A methionine on a loop of the target, next to a tyrosine, was the most distinctive residue of this site, contacted by both a helix and a loop of the starting binder. The target was a DUF4468 domain-containing protein from Flavobacterium sp. 38-13, possibly just one domain of it, and the binder was a 73-residue minibinder. All structures, and the effect of every substitution, were inferred by computation rather than measured.

Target: MKNYYSLAFLFIFFNMNSQIDSLKMNVDGFPKIENQLSGVSKSEIHDRVKSWINRTFREPANVLKAEEKGSYIRIAATSSFTFKYMGNTTYDYDYNVEIDINDESWSYRIFDVSMYRQRIPEYFYDSKGRMRTGKMYLKIRESFLNDVNRIYFSLNEFINK

Starting binder: KKKKKKISDEDEDDIKEVMSFLKKIEKHKELSEKDRKIVERHMKAIESGKVDAKKIDAKIMRILFRAMPHLKD

Below, residues numbered up to 73 are the binder's, and those from 83 upward are the target's. That methionine was Met86. The binder's first helix lay against Tyr85, Met86, Lys135 and Met136, and its third ran from Phe83 and Thr89 toward Tyr123 and Ile140. Each step altered the best design so far, called the template.

The first step put glutamate in place of Lys44, which had no steady target contact, and lysine in place of Arg62, which lay against Thr89 and hydrogen-bonded to the Thr90 backbone. Once both were introduced, the predicted binding was neither tighter nor weaker, and the template stayed. Glu44 made no steady contact either, and Lys62 only grazed Thr90, Tyr91 and Tyr116. The contacts of Arg66 with Tyr116 and His70 with Gln118 lapsed, apparently at little cost.

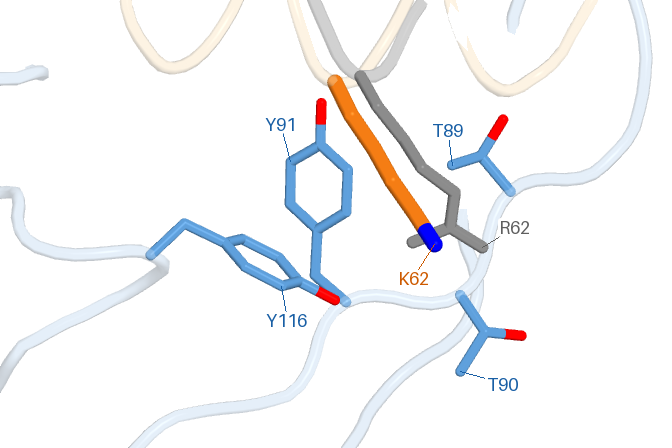
Lysine in place of Arg62 near Thr89, Thr90, Tyr91 and Tyr116, with the old side chain gray, the new one orange and target residues blue. In every panel, a dashed line is a polar contact in that particular model; the description keeps to bonds found in a majority of the models.

Next came lysine in place of Arg62 alone, again replacing the partner of Thr89 and Thr90. With this applied, contact with the target was expected to persist about unchanged, so the template stood. Lys62 rested on Thr89, and Leu64 gained Met136. One long, positive side chain seemed to serve as well as another.

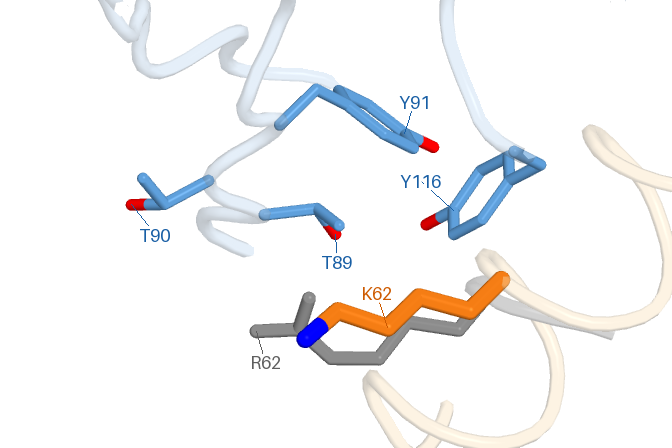
Lysine in place of Arg62, with Thr89, Thr90, Tyr91 and Tyr116.

The binder was then altered by phenylalanine in place of Ala58, which just brushed Thr89. Its predicted grip was thereby greatly loosened, and the substitution was dropped. The complex could not be modelled reliably, but a rigid ring may have crowded the target's strand.

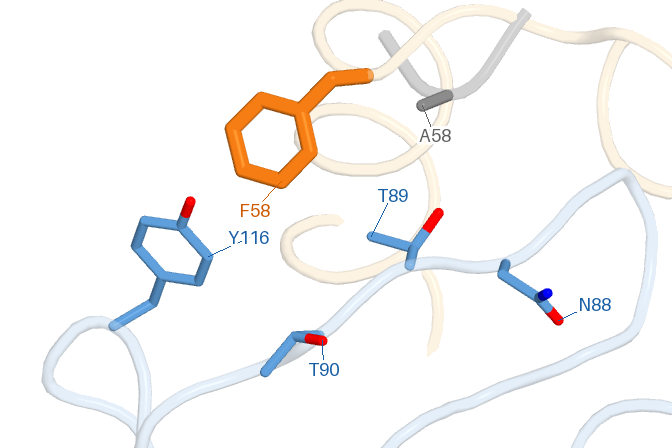
Phenylalanine in place of Ala58, with Asn88, Thr89, Thr90 and Tyr116.

Asp14 nestled against Tyr85, Met86 and Lys135, forming a salt bridge with the lysine. Once tryptophan was introduced in place of Asp14, the design became a weaker predicted binder and was set aside. Its placement was uncertain; trading a charge pair for so much bulk was the likely cost.

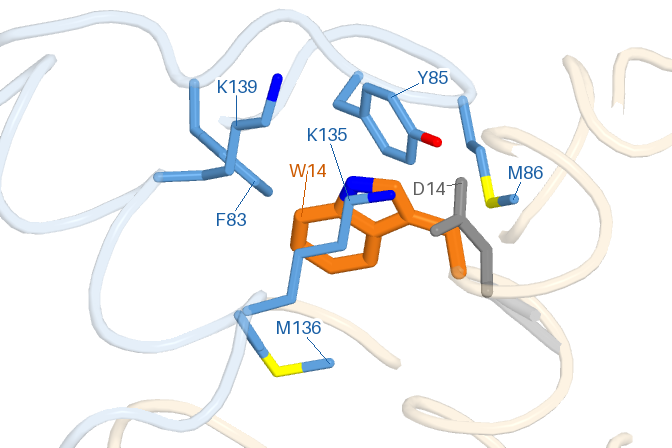
Tryptophan in place of Asp14, with Tyr85, Met86 and Lys135.

The following step combined tyrosine in place of Phe65, which sat among Tyr91, Met115, Tyr116, Tyr123 and Ile140, with glutamine in place of Met68, which touched Met136, Tyr137 and Ile140. Contact was expected to weaken sharply, and neither was kept. No dependable arrangement emerged. Both brought polar groups to a largely hydrophobic surface, where shedding water is costly, but their effects could not be separated.

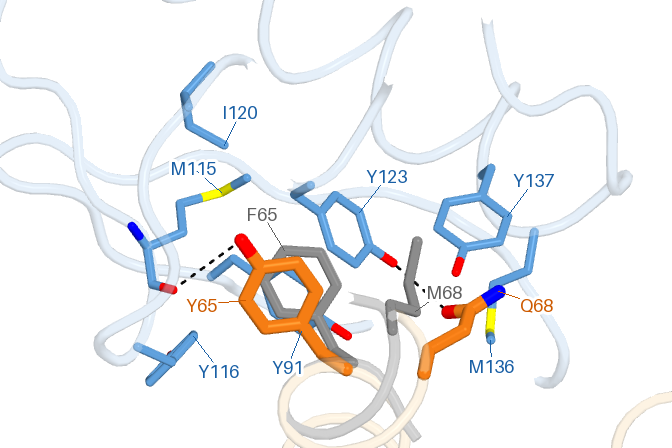
Tyrosine in place of Phe65 and glutamine in place of Met68, with Tyr91, Tyr116, Tyr123 and Met136.

The binder next received lysine in place of Ala58, at the edge of Thr89, and histidine in place of Arg62, the partner of Thr89 and Thr90. Its modelled grip was tightened, and this design became the template. Lys58 skimmed Asn88, His62 lay against Tyr91, and Met61 left Thr89. Ring meeting ring may have helped, and a flexible lysine may bend away where phenylalanine could not, though this step alone could credit neither substitution.

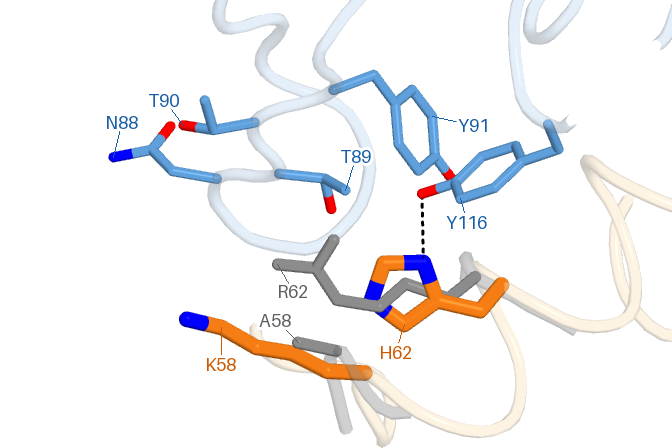
Histidine in place of Arg62 and lysine in place of Ala58, with Asn88, Thr89 and Tyr91.

Ile15 now only grazed Met86. Once tyrosine was introduced in place of Ile15, the computed binding became weaker, and isoleucine stayed. No trustworthy complex showed why; the larger ring may have fitted poorly beside the target's loop.

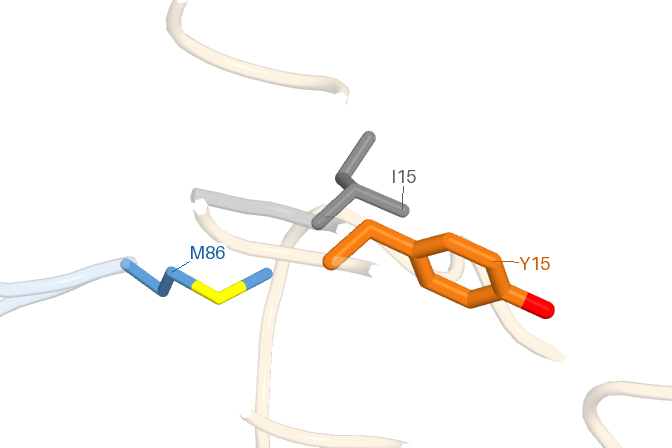
Tyrosine in place of Ile15, with Met86.

Leu64, in the third helix, leaned on Met136. When proline was put in place of Leu64, contact was predicted to weaken greatly, and the template was retained. The binder's position was unresolved. Proline lacks the backbone hydrogen that a helix needs, so it probably distorted a main binding element.

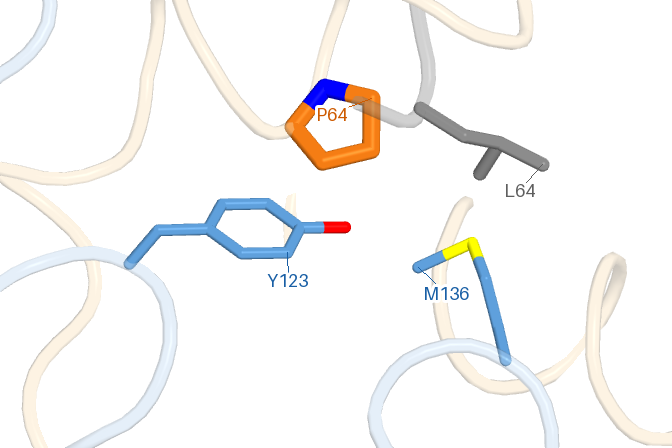
Proline in place of Leu64, with Tyr123 and Met136.

The binder was then altered by lysine in place of His62, the neighbor of Tyr91. Its predicted grip was loosened, so histidine remained. Lys62 took up arginine's old contacts with Thr89 and the Thr90 backbone. Met61 lost Phe83, while Ile15, Glu17 and residue Phe65 gained packing. Since Lys58 was present in both designs, this comparison isolated a preference for histidine, plausibly for its fit against Tyr91.

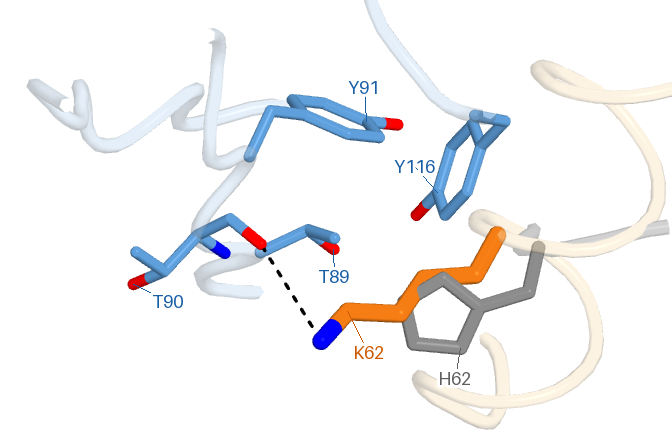
Lysine in place of His62, with Thr89, Thr90, Tyr91 and Tyr116.

Another step paired leucine in place of Glu10, which formed a salt bridge with Lys135, and methionine in place of Glu17, which lay along Gly134 and Lys135 and hydrogen-bonded to Tyr85 and the backbone of Lys135 and Met136. Once both were introduced, the design became a far weaker predicted binder and was discarded. It found no reliable placement. Hydrophobic side chains could not replace those polar bonds, though either loss might have dominated.

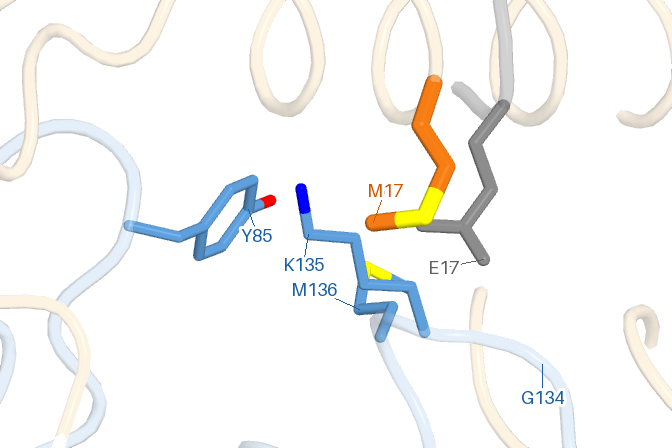
Methionine in place of Glu17, with Tyr85, Gly134, Lys135 and Met136.

Lys54, in a binder loop, lightly touched Met86 and Gly87. When leucine was put in place of Lys54, contact was expected to weaken, and lysine was kept. Leu54 did settle on Met86, and Glu10, Asp14 and Ile15 made new contacts. However, Ile56 lost its packing with Met86, Phe21 with Tyr137, and Asp14 with Lys135. The added hydrophobic contact seemed to displace better ones.

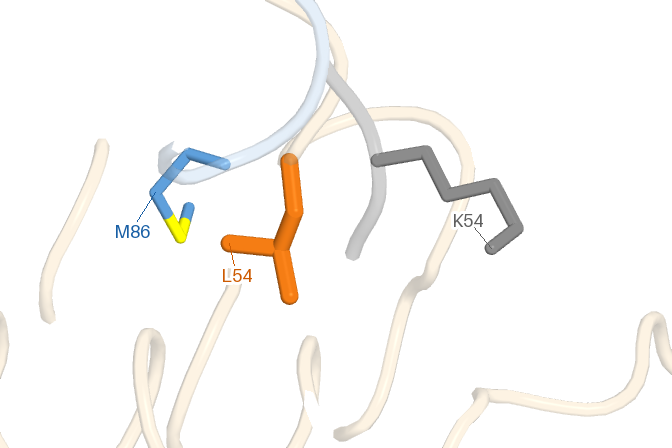
Leucine in place of Lys54 beside Met86, with the old binder laid onto the new pose.

The binder was next altered by lysine in place of Glu17, the hydrogen-bond partner of Tyr85, Lys135 and Met136. Its modelled grip was greatly loosened, and the template held. The complex was again uncertain. Lysine, like methionine, cannot stand in for a carboxylate accepting bonds from backbone amides, and it would also bring positive charge toward Lys135.

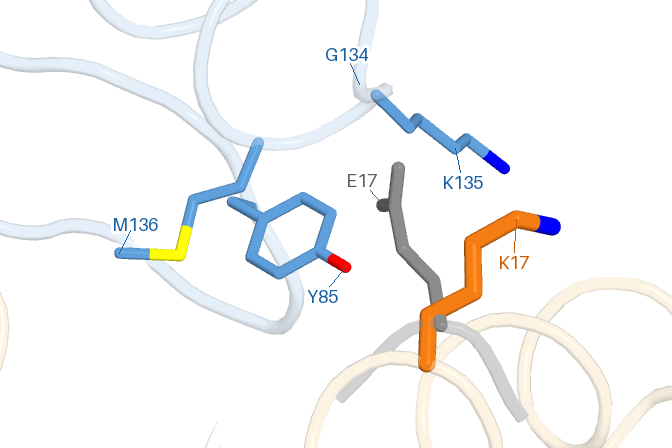
Lysine in place of Glu17, with Tyr85, Gly134, Lys135 and Met136.

Pro69 fitted against Gln118, Glu122 and Tyr123, and its backbone hydrogen-bonded to Arg132. Once leucine was introduced in place of Pro69, the predicted binding became far weaker, so proline stayed. No convincing complex resulted. The compact ring may have both suited that surface and shaped the end of the helix.

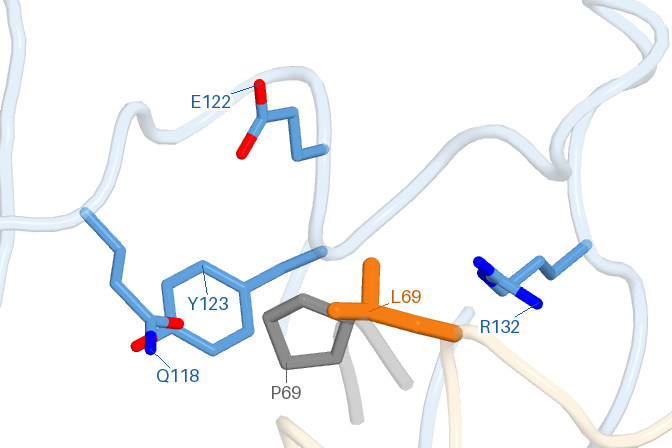
Leucine in place of Pro69, with Gln118, Glu122, Tyr123 and Arg132.

Phe65 still touched Tyr91, Met115, Tyr116, Tyr123 and Ile140. When valine was put in place of Phe65, contact was predicted to strengthen, and this became the template. Val65 kept all those neighbors except Met115, and Ile15 closed on Met86. A smaller hydrophobic group perhaps let the helix seat more comfortably, which would also fit the poor showing of the pair containing tyrosine.

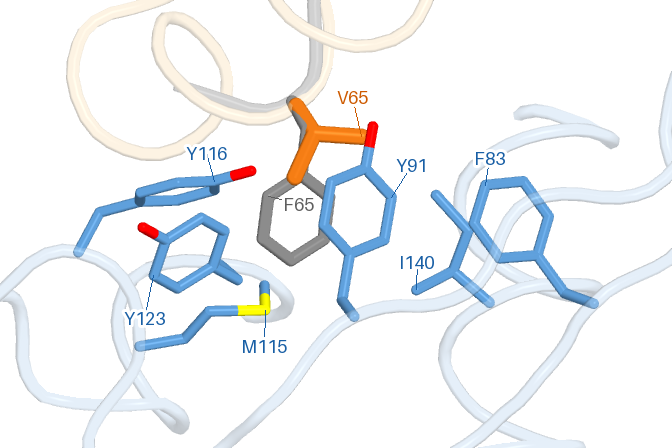
Valine in place of Phe65, with Tyr91, Met115, Tyr116, Tyr123 and Ile140.

The binder was then altered by asparagine in place of Lys55, a loop residue with no steady target contact. Its computed grip was tightened, and the substitution joined the template. Asn55 merely brushed Met86 and Gly87, while Ile15 eased off Met86. These contacts did not explain the gain; asparagine may have suited the loop's shape.

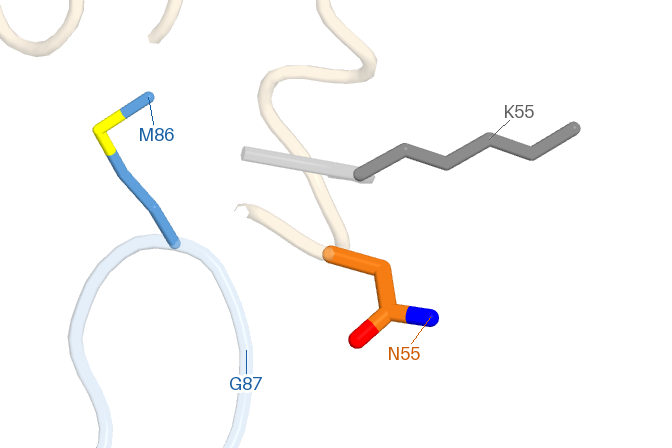
Asparagine in place of Lys55, with Met86 and Gly87.

Val18 rested on Tyr85 and Met86. Once phenylalanine was introduced in place of Val18, the design became a weaker predicted binder and was not pursued. Phe18 kept both neighbors and added a backbone hydrogen bond to Tyr85, but Asp14 lost Met86. The extra bulk probably nudged the helix out of position.

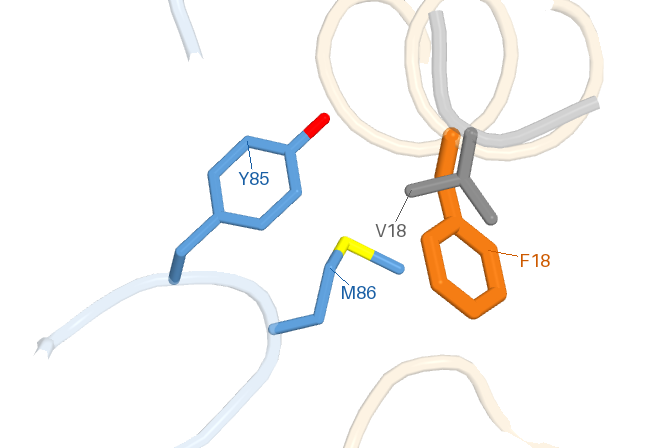
Phenylalanine in place of Val18, with Tyr85 and Met86.

His62 by now touched Thr89 and Tyr91 and hydrogen-bonded to Tyr116, while Ala67 had no steady target contact. When lysine in place of His62 and leucine in place of Ala67 were applied together, contact was expected to weaken greatly, and the template stayed. Lys62 again favored Thr89 and Thr90, and Leu67 found no lasting partner. Val65 and Met68 gained backbone hydrogen bonds, but Pro69 lost Glu122 and Leu71 lost Arg132. Removing histidine probably contributed, as before; leucine's share was unknown.

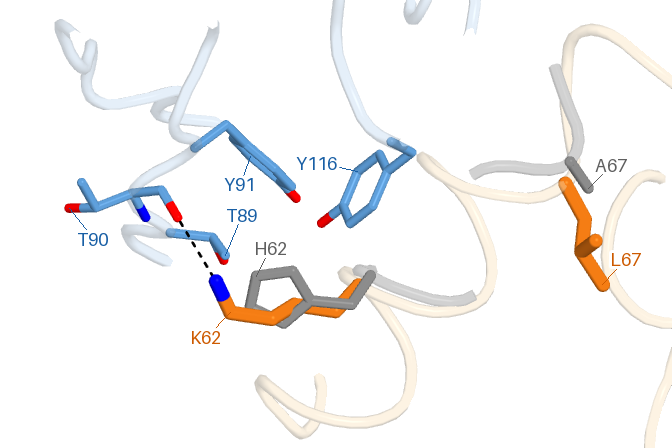
Lysine in place of His62 and leucine in place of Ala67, with Thr89, Thr90, Tyr91 and Tyr116.

The binder was also altered by lysine in place of Met43, which had no steady target contact, and leucine in place of Met68, which spanned Met136, Tyr137 and Ile140. Its predicted grip was greatly loosened, and neither was kept. Leu68 retained only Tyr137, Val65 lost Tyr123 and Ile140, and Met61 traded Thr89 for Met136. Leucine may have lacked methionine's reach, or Lys43, still without a target contact, may have unsettled the binder's fold.

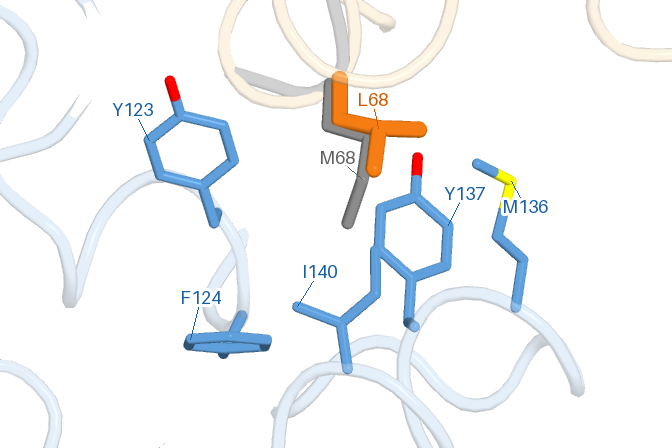
Leucine in place of Met68, with Tyr123, Met136, Tyr137 and Ile140.

The best design carried Asn55, Lys58, His62 and Val65. It was modelled with a confident interface and predicted to bind far better than the start.

Final binder: KKKKKKISDEDEDDIKEVMSFLKKIEKHKELSEKDRKIVERHMKAIESGKVDAKNIDKKIMHILVRAMPHLKD

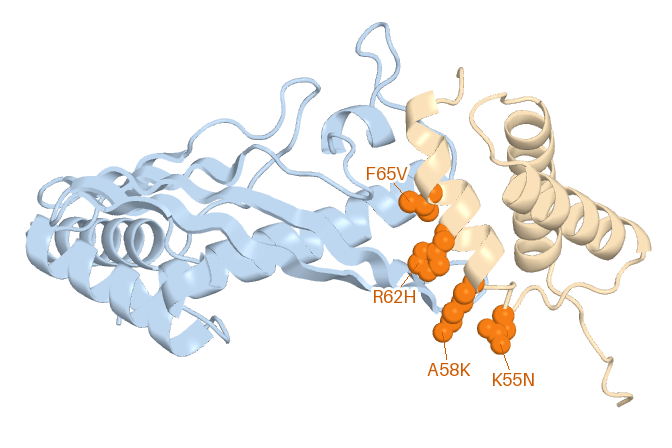
The final complex, with the target pale blue, the binder pale orange and side chains that differ from the start as orange spheres.

Against this target, the predictions favored acidic residues on the first helix: Glu17 bonding to Tyr85 and the backbone of Lys135 and Met136, and Asp14 pairing with Lys135, as did Glu10, which was never changed alone. Around Met86 they favored modest aliphatic side chains at 15 and 18, with Ile56 holding its contact and asparagine at 55. On the third helix they favored histidine at 62, a small hydrophobic residue at 65 and proline at 69, with Leu64 and Met68 covering Met136, although Met68 was only tested in pairs. They disfavored large rings at 14, 15, 18 and 58, leucine at 54, positive charge at 17, proline in mid-helix and, less certainly, polar groups facing the surface around Ile140.